The target is a PilZ domain-containing protein from Desulfuromonadia.

Target sequence: MTTRVVRGQERKSRRLKARFGVEDLSRIAFLGNASVAGAWVITGQPERVGTLLRLCIYLPDGEEVLVRGRVQWAKKIPPNLIRLSKNAGMGIKFTRFESGLSLFSDYLATLRF

Starting antibody Fv, numbered sequentially along each chain: VH: QVQLVQSGAEVKKPGSSVKVSCKASGGTFVNELISWVRQAPGQGLEWMGWILIVTGNTNYAQKFQGRVIITADESSNTAYMELNSLKSEDTAVYYCAKRHPAAFDPNGKYHLRPFAIWGQGTMVTVSS VL: DIVLTQTPLSLPVSLGDQASISCRSSQSLLDSDGESNLHWYLQKPGQSPKLLIYKASNRFSGVPDRFSGSGSGTDFTLKISRVEAEDLGVYFCSQVDRGNRVTFGAGTKLELK

Backbone model:
């Protein structure tokens, strides 16, 4: 867990964060590109292709999006190189939204510029 | 069994500031949105604002905009509420609260926005 | 801002009575799923509030079935079928909007005659 700058000027990430896992939501990562159809999970420890994951995507207004997805591709890279790779981690195809689809769609529409 | 444990009571002079802490502990770590709510003696509940700890995003009630600063230290799983320019009417019990963690459990927990988990409260007394 | 109006503000009862508390919202609390984002808390003397009912009618874990919530949109009711001593305290209705901003009603004090 990385300590963020606390006092008054905390830097806000433009990437969404999500918790995810096979049986729980114990892991956390930033998302790269995202759509209602899927997302890139940026991680040095991707799950195997074909794995079904549970994800909770956090929107800036505090809303949560609960979705299931399947790993479509996975690329493991050393931690020191992960920032240099456009597709490091894993690509997830969303298979079922448990909640928050309309909230997610609305949010994504704000980013089309 | 997530618990919210707050810092102890404080006595402050008008014009000063107070900073109350709220540490989340227990269970699987899913501690995303922490709200602050206050209650003056014999009065109702008043929402002050929230922080989304994972991102640092904040949202403040209009009444407290400009006087309240809500922050967090993700590494210690602790949120803080600082209220500046204290007046006697700021005498209150200050609570942190959070919703039930998101879950894929079909008994509906993944839909909960209300505060299912509350800290024990911190009394702040402002007197001259 | 959404305003929640509770009535009555004080409700004297005898043990074993039925009790009924009303909450009216200045705006509809229906979400896109057709559920109402109106919640009920009980605060006993010297304690933090505790969640009783979420989304108008759902009892939270551990809440006795003598508590029931009803209503939709703007008009909501909390009922206690047989008041017990442990039910005494202040009841608050509350709403959480899409920005996770929160409003509380003024409270209804349930007290012995």
């Amino acid at each position: 867990m990385t300590t963020r700058v606390v006092r008054g000027q905390e830097r806000k990430s433009r990437r969404l964060k999500a918790r995810f896992g096979v049986e729980d939501l114990s892991r956390i990562a930033f998302l790269g590109n995202a759509s209602v159809a899927g997302a890139w999970v940026i991680t040095g420890q991707p799950e195997r292709v074909g794995t079904l994951l549970r994800l909770c995507i956090y929107l800036p207004d505090g809303e949560e999006v609960l979705v299931r997805g399947r790993v479509q591709w996975a690329k493991k890279i050393p931690p020191n190189l992960i920032r240099l790779s456009k597709n490091a981690g894993m690509g997830i195809k969303f298979t079922r939204f448990e909640s928050g689809l309309s909230l997610f769609s609305d949010y994504l529409a704000t980013l089309r510029f | 069994q997530v618990q919210l444990v707050q810092s102890g009571a404080e006595v402050k002079k008008p014009g000063s500031s107070v900073k109350v802490s709220c540490k989340a502990s227990g269970g699987t770590f899913v501690n995303e949105l922490i709200s602050w709510v206050r209650q003056a003696p014999g009065q109702g509940l008043e929402w002050m604002g929230w922080i989304l700890i994972v991102t640092g995003n904040t949202n403040y009630a209009q009444k407290f905009q400009g006087r309240v600063i809500i922050t967090a230290d993700e590494s210690s799983n602790t949120a803080y509420m600082e209220l500046n320019s204290l007046k006697s009417e700021d005498t209150a019990v200050y609570y942190c609260a959070k919703r039930h963690p998101a879950a894929f459990d079909p008994n509906g927990k993944y839909h909960l926005r209300p505060f299912a988990i509350w800290g024990q409260g911190t009394m702040v007394t402002v007197s001259s | 801002d959404i305003v929640l109006t509770q009535t009555p503000l004080s409700l004297p009862v005898s043990l074993g009575d039925q009790a009924s508390i009303s909450c009216r919202s200045s705006q509809s609390l229906l979400d896109s799923d057709g559920e109402s984002n109106l919640h009920w808390y009980l605060q006993k003397p010297g304690q933090s509030p505790k969640l009783l009912i979420y989304k108008a009618s759902n009892r939270f874990s551990g809440v006795p079935d003598r508590f029931s919530g009803s209503g939709s949109g703007t008009d909501f009711t909390l009922k206690i079928s047989r008041v017990e001593a442990e039910d005494l305290g202040v009841y608050f209705c509350s709403q959480v909007d899409r920005g996770n901003r929160v409003t509380f009603g003024a409270g209804t004090k349930l007290e012995l005659k």

Every structure here, and every gain, loss or lack of change, is a computational estimate rather than a measurement.

## Step 1

What happens on changing heavy valine 30 to isoleucine, heavy glycine 108 to arginine and light glycine 99 to aspartate?

The modelled interaction gets weaker, so the starting design remains the parent, the best so far and the basis for further substitutions. Heavy Val30 rests against target Arg19, while both glycines contribute little contact. The variant cannot be placed reliably, leaving the cause open.

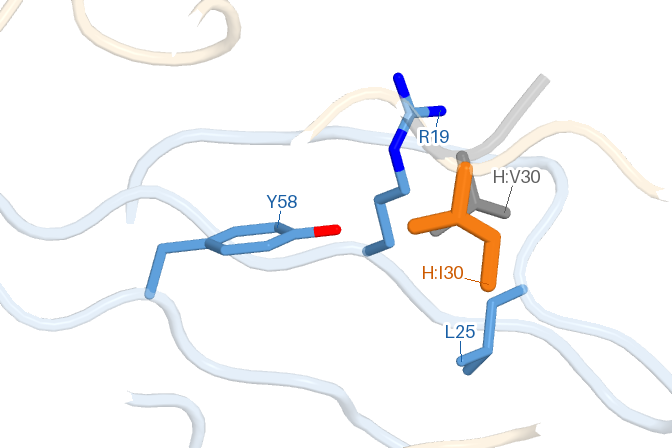
Heavy valine 30 to isoleucine, with the old side chain gray, the new one orange, and target Arg19, Leu25 and Tyr58 blue. Throughout, dashed lines are the polar contacts of just the one model drawn; some don't hold up in repeat predictions, and the text doesn't count them.

## Step 2

How does the design fare with heavy leucine 33 to glutamate, asparagine 57 to arginine and threonine 58 to serine?

Its modelled interaction is much weaker, and the parent stays. Heavy Leu33 lies against target Gly62, and heavy Asn57 hydrogen-bonds to the backbone of target Pro60. The variant's geometry is uncertain, but nearby acidic target residues may repel the glutamate.

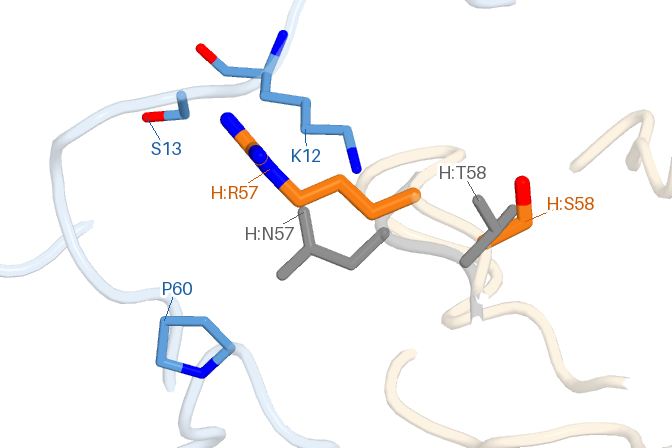
Heavy asparagine 57 to arginine and threonine 58 to serine, overlaid on the parent's pose near target Lys12, Ser13 and Pro60.

## Step 3

What about heavy valine 30 to glutamine, glutamate 32 to threonine and alanine 102 to phenylalanine?

Together they greatly weaken the modelled interaction and are dropped. Threonine cannot reproduce heavy Glu32's salt bridge to target Arg19, and phenylalanine may crowd target Leu66, which heavy Ala102 touches. Without a dependable structure, both explanations are guesses.

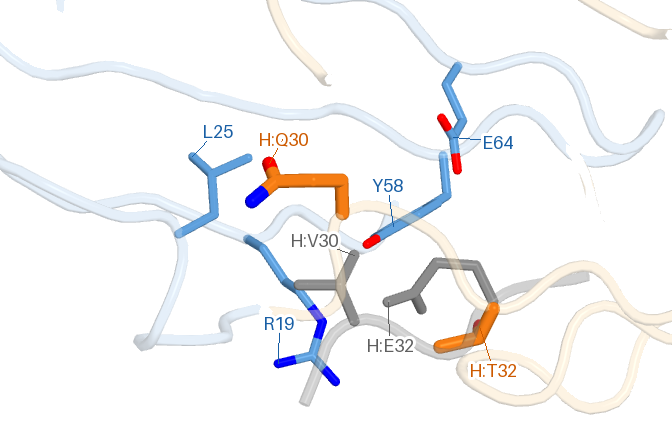
Heavy glutamate 32 to threonine and valine 30 to glutamine, with target Arg19, Leu25, Tyr58 and Glu64.

## Step 4

What does heavy leucine 33 to asparagine do alone?

It makes the modelled interaction far weaker and is discarded. No trustworthy pose emerges, but this isolated change suggests that covering target Gly62 calls for a nonpolar side chain, consistent with step 2.

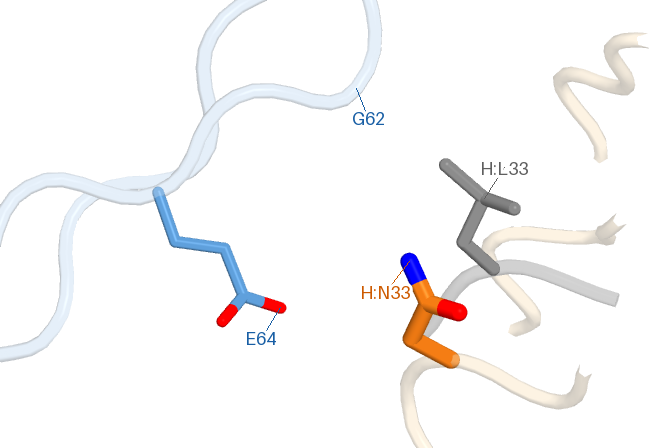
Heavy leucine 33 to asparagine, beside target Gly62 and Glu64.

## Step 5

What follows from heavy asparagine 31 to aspartate, glutamate 32 to proline and alanine 102 to aspartate?

The modelled interaction weakens sharply, leaving the parent in place. Heavy Asn31 only grazes target Arg19, but the other substitutions remove the salt bridge to it and put a charge where alanine meets nonpolar target Leu66. Either could matter, although the new arrangement is unresolved.

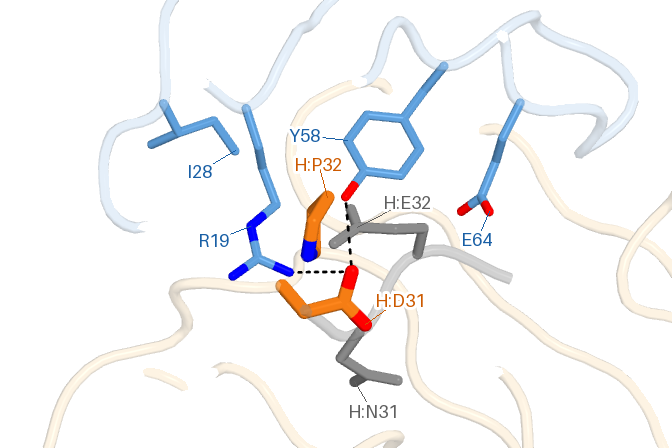
Heavy glutamate 32 to proline and asparagine 31 to aspartate, with target Arg19, Ile28, Tyr58 and Glu64.

## Step 6

Where do heavy phenylalanine 29 to tyrosine, asparagine 57 to aspartate and asparagine 107 to phenylalanine lead?

The modelled interaction gets stronger, and this variant becomes the parent. In CDR-H2, heavy position 57 trades its hydrogen bond to target Pro60 for a salt bridge with target Arg14. The other two make no consistent contact. The binder also shifts, bringing heavy Val30 against target Leu25 and separating light Arg98 from target Asp106, so the new bridge is only one possible cause.

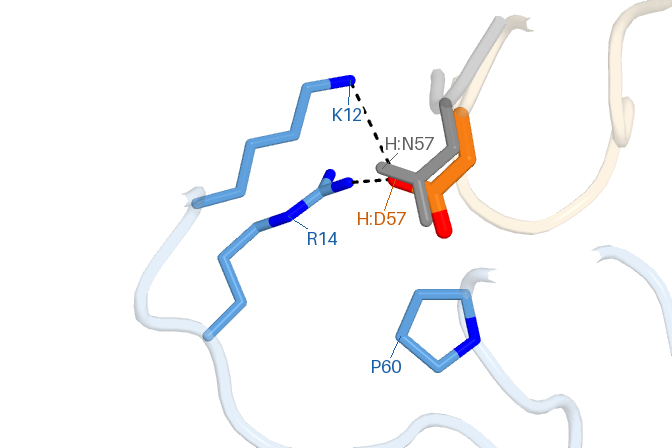
Heavy asparagine 57 to aspartate, with target Lys12, Arg14 and Pro60.

## Step 7

How does this parent respond to heavy tyrosine 29 to leucine, tryptophan 50 to arginine and aspartate 57 to glutamine?

A much weaker modelled interaction results, and none is kept. Heavy Trp50 covers target Asp61 and Gly62, whereas arginine hardly reaches them. Heavy Gln57 exchanges the target Arg14 bridge for a backbone bond to target Pro60 as the binder moves. Losing the broad aromatic ring plausibly contributes.

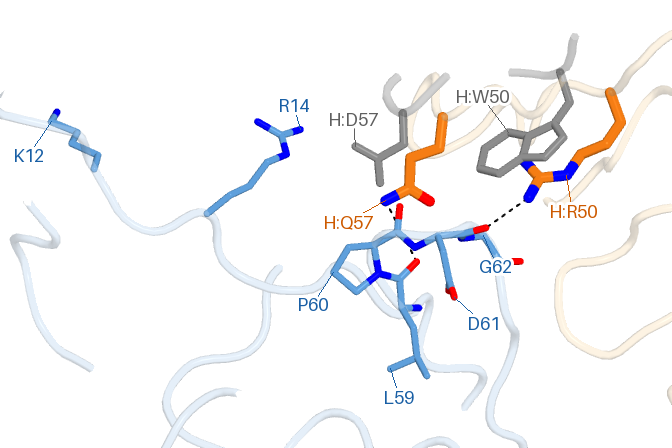
Heavy aspartate 57 to glutamine and tryptophan 50 to arginine, near target Arg14, Pro60, Asp61 and Gly62.

## Step 8

What comes of heavy leucine 52 to methionine, phenylalanine 104 to lysine and lysine 109 to arginine?

They strengthen the modelled interaction and all carry forward. Heavy Met52 keeps leucine's contact with target Tyr58 and also reaches target Gly62 and Glu64, while heavy Thr55 joins in against that tyrosine. Heavy Lys104 gives up phenylalanine's patch around target Leu66, and heavy Arg109 has no stable partner. Methionine's flexible reach may help, but it is not tested alone.

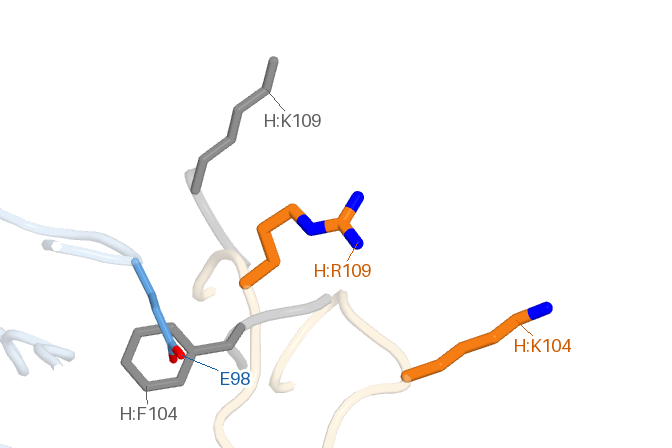
Heavy phenylalanine 104 to lysine and lysine 109 to arginine near target Glu98, with the old binder overlaid on the new pose.

## Step 9

What is the effect of heavy tyrosine 29 to threonine, glutamate 32 to lysine and glycine 108 to phenylalanine?

The modelled interaction becomes far weaker, so the parent stands. In that parent, heavy Tyr29 now lies against target Arg19, Leu25 and Ser26. Threonine probably covers less of this patch, and lysine reverses the charge facing target Arg19, though the variant yields no reliable structure to check.

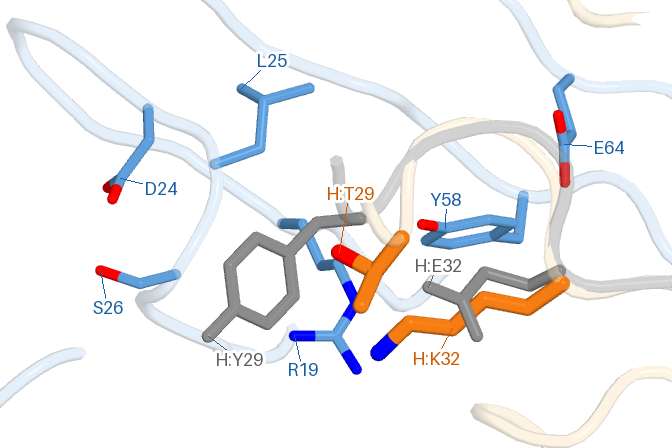
Heavy tyrosine 29 to threonine and glutamate 32 to lysine, overlaid on the parent's pose near target Arg19, Leu25, Ser26 and Tyr58.

## Step 10

What does heavy valine 30 to isoleucine do by itself?

The modelled interaction is essentially unchanged, and valine stays. Isoleucine settles against target Leu25 and Leu66, which valine only brushes, yet this closer packing brings no evident benefit.

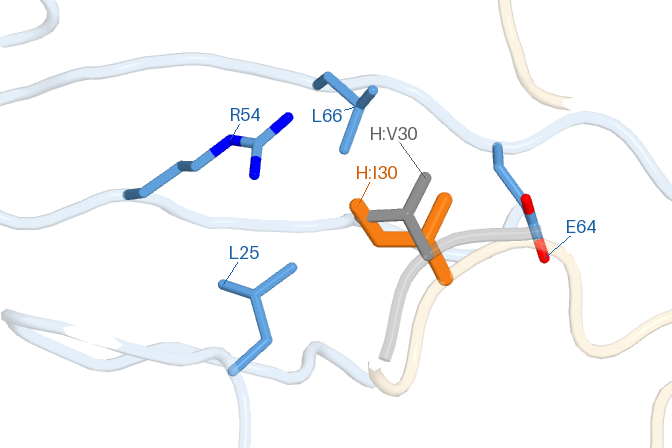
Heavy valine 30 to isoleucine, with target Leu25, Arg54, Glu64 and Leu66.

## Step 11

How do heavy tryptophan 50 to phenylalanine, methionine 52 to arginine and arginine 109 to lysine play out?

They leave the modelled interaction much weaker and are set aside. Heavy Arg52 gains a salt bridge to target Glu64, but the smaller heavy Phe50 misses target Asp61. The binder repositions, parting heavy Leu33 from target Gly62 and heavy Glu74 from target Arg19. The new contacts apparently cannot repay these losses.

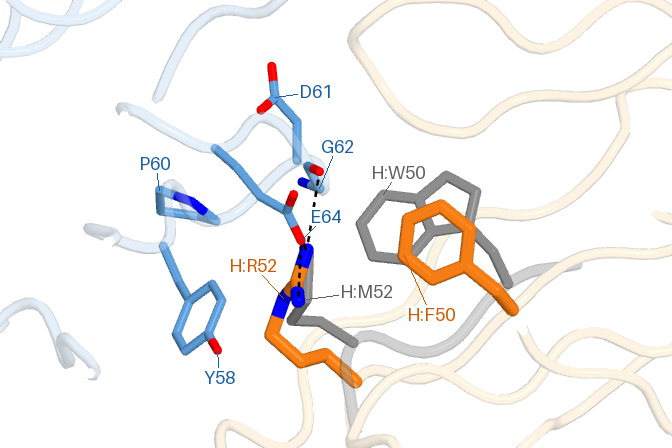
Heavy methionine 52 to arginine and tryptophan 50 to phenylalanine, with target Tyr58, Asp61, Gly62 and Glu64.

## Step 12

And heavy glutamate 32 to glutamine, aspartate 57 to asparagine and arginine 109 to lysine?

The modelled interaction holds about level, and the parent is retained. The amides give up salt bridges to target Arg19 and Arg14, but heavy Gln32 keeps the backbone hydrogen bond with target Glu64 and leans on target Tyr58. Neither bridge seems indispensable here.

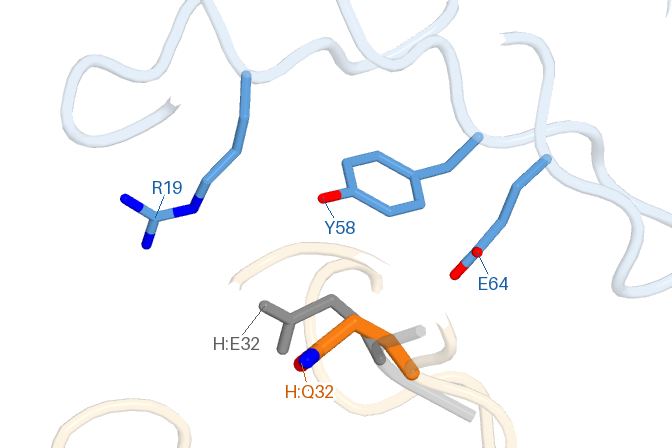
Heavy glutamate 32 to glutamine, with target Arg19, Tyr58 and Glu64.

## Step 13

What happens with heavy alanine 103 to proline?

A stronger modelled interaction makes this the new parent. Neither residue holds a contact with the target, but heavy Asp105 gains a backbone hydrogen bond with target Glu98, heavy Arg109 bridges to target Asp106, and heavy His111 meets target Glu63. Proline restricts backbone motion, so it may shape CDR-H3 to present these neighbours.

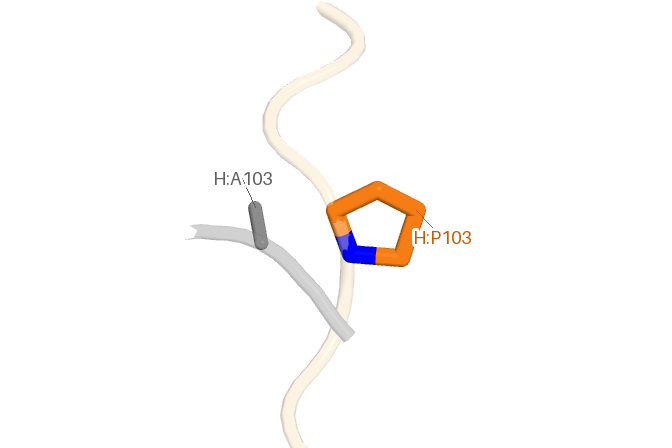
Heavy alanine 103 to proline, with the old binder overlaid on the new pose and no target residue close enough to draw.

## Step 14

What results from heavy aspartate 57 to asparagine, heavy aspartate 105 to asparagine and light glycine 99 to glutamate?

The modelled interaction gets far weaker, and the parent remains. The bridge to target Arg14 and the backbone bond to target Glu98 disappear, while light Glu99 sits marginally against the like-charged target Asp61. Since step 12 tolerates heavy Asn57, the other substitutions seem likelier causes.

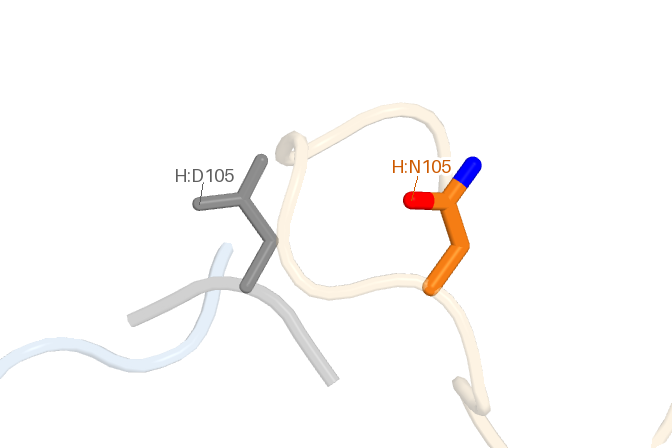
Heavy aspartate 105 to asparagine, with the old binder overlaid on the new pose and no target residue within drawing range.

## Step 15

How about heavy glutamate 32 to proline, methionine 52 to leucine and arginine 109 to lysine?

This set weakens the modelled interaction greatly and is not adopted. Heavy Pro32, lacking both charge and an amide hydrogen, loses the target Arg19 bridge and the backbone bond with target Glu64. Heavy Leu52 retains only target Tyr58, heavy Lys109 lets go of target Asp106, and heavy Tyr29 loses much of its footing. Their shares of the loss cannot be separated.

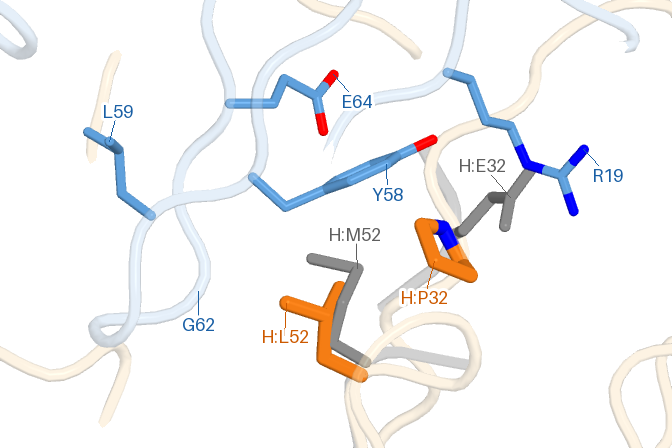
Heavy methionine 52 to leucine and glutamate 32 to proline, with target Arg19, Tyr58, Gly62 and Glu64.

## The resulting design

The best design comes from step 13, with a modelled interaction far stronger than at the start. It carries heavy Tyr29, Asp57 and Phe107 from step 6, heavy Met52, Lys104 and Arg109 from step 8, and heavy Pro103.

Final sequence: VH: QVQLVQSGAEVKKPGSSVKVSCKASGGTYVNELISWVRQAPGQGLEWMGWIMIVTGDTNYAQKFQGRVIITADESSNTAYMELNSLKSEDTAVYYCAKRHPAPKDPFGRYHLRPFAIWGQGTMVTVSS VL: DIVLTQTPLSLPVSLGDQASISCRSSQSLLDSDGESNLHWYLQKPGQSPKLLIYKASNRFSGVPDRFSGSGSGTDFTLKISRVEAEDLGVYFCSQVDRGNRVTFGAGTKLELK

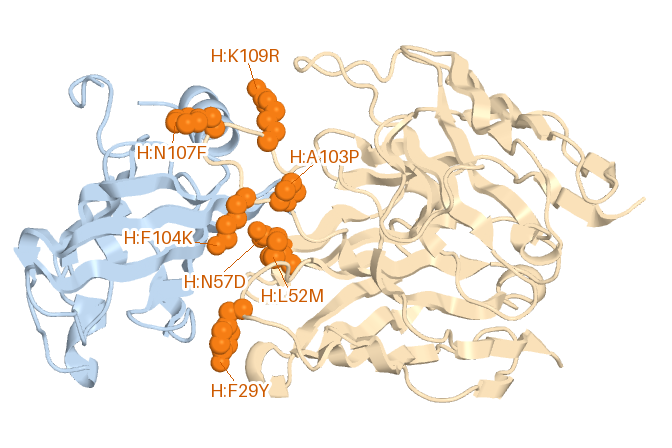
The final complex, with the target pale blue, the binder pale orange and side chains that differ from the start as orange spheres.

The predictions favor covering the target's Tyr58 to Glu64 stretch with nonpolar side chains: leucine at heavy 33, tryptophan at heavy 50 and methionine at heavy 52. Heavy Arg99 pairs with target Glu63 and Glu64, and light Asn100 adds hydrogen bonds. Near target Arg19, they favor aromatic heavy Tyr29 and glutamate or glutamine at heavy 32. Heavy Asp57 suits target Arg14, though that bridge appears dispensable. In CDR-H3, they favor heavy Pro103, in a loop that sets heavy Phe107 against target Leu101 and heavy Arg109 against target Asp106.

The clearest thing to avoid is a polar residue at heavy 33. Combined substitutions also argue, less directly, against replacing heavy Trp50, against arginine at heavy 52, and against proline, threonine or lysine at heavy 32.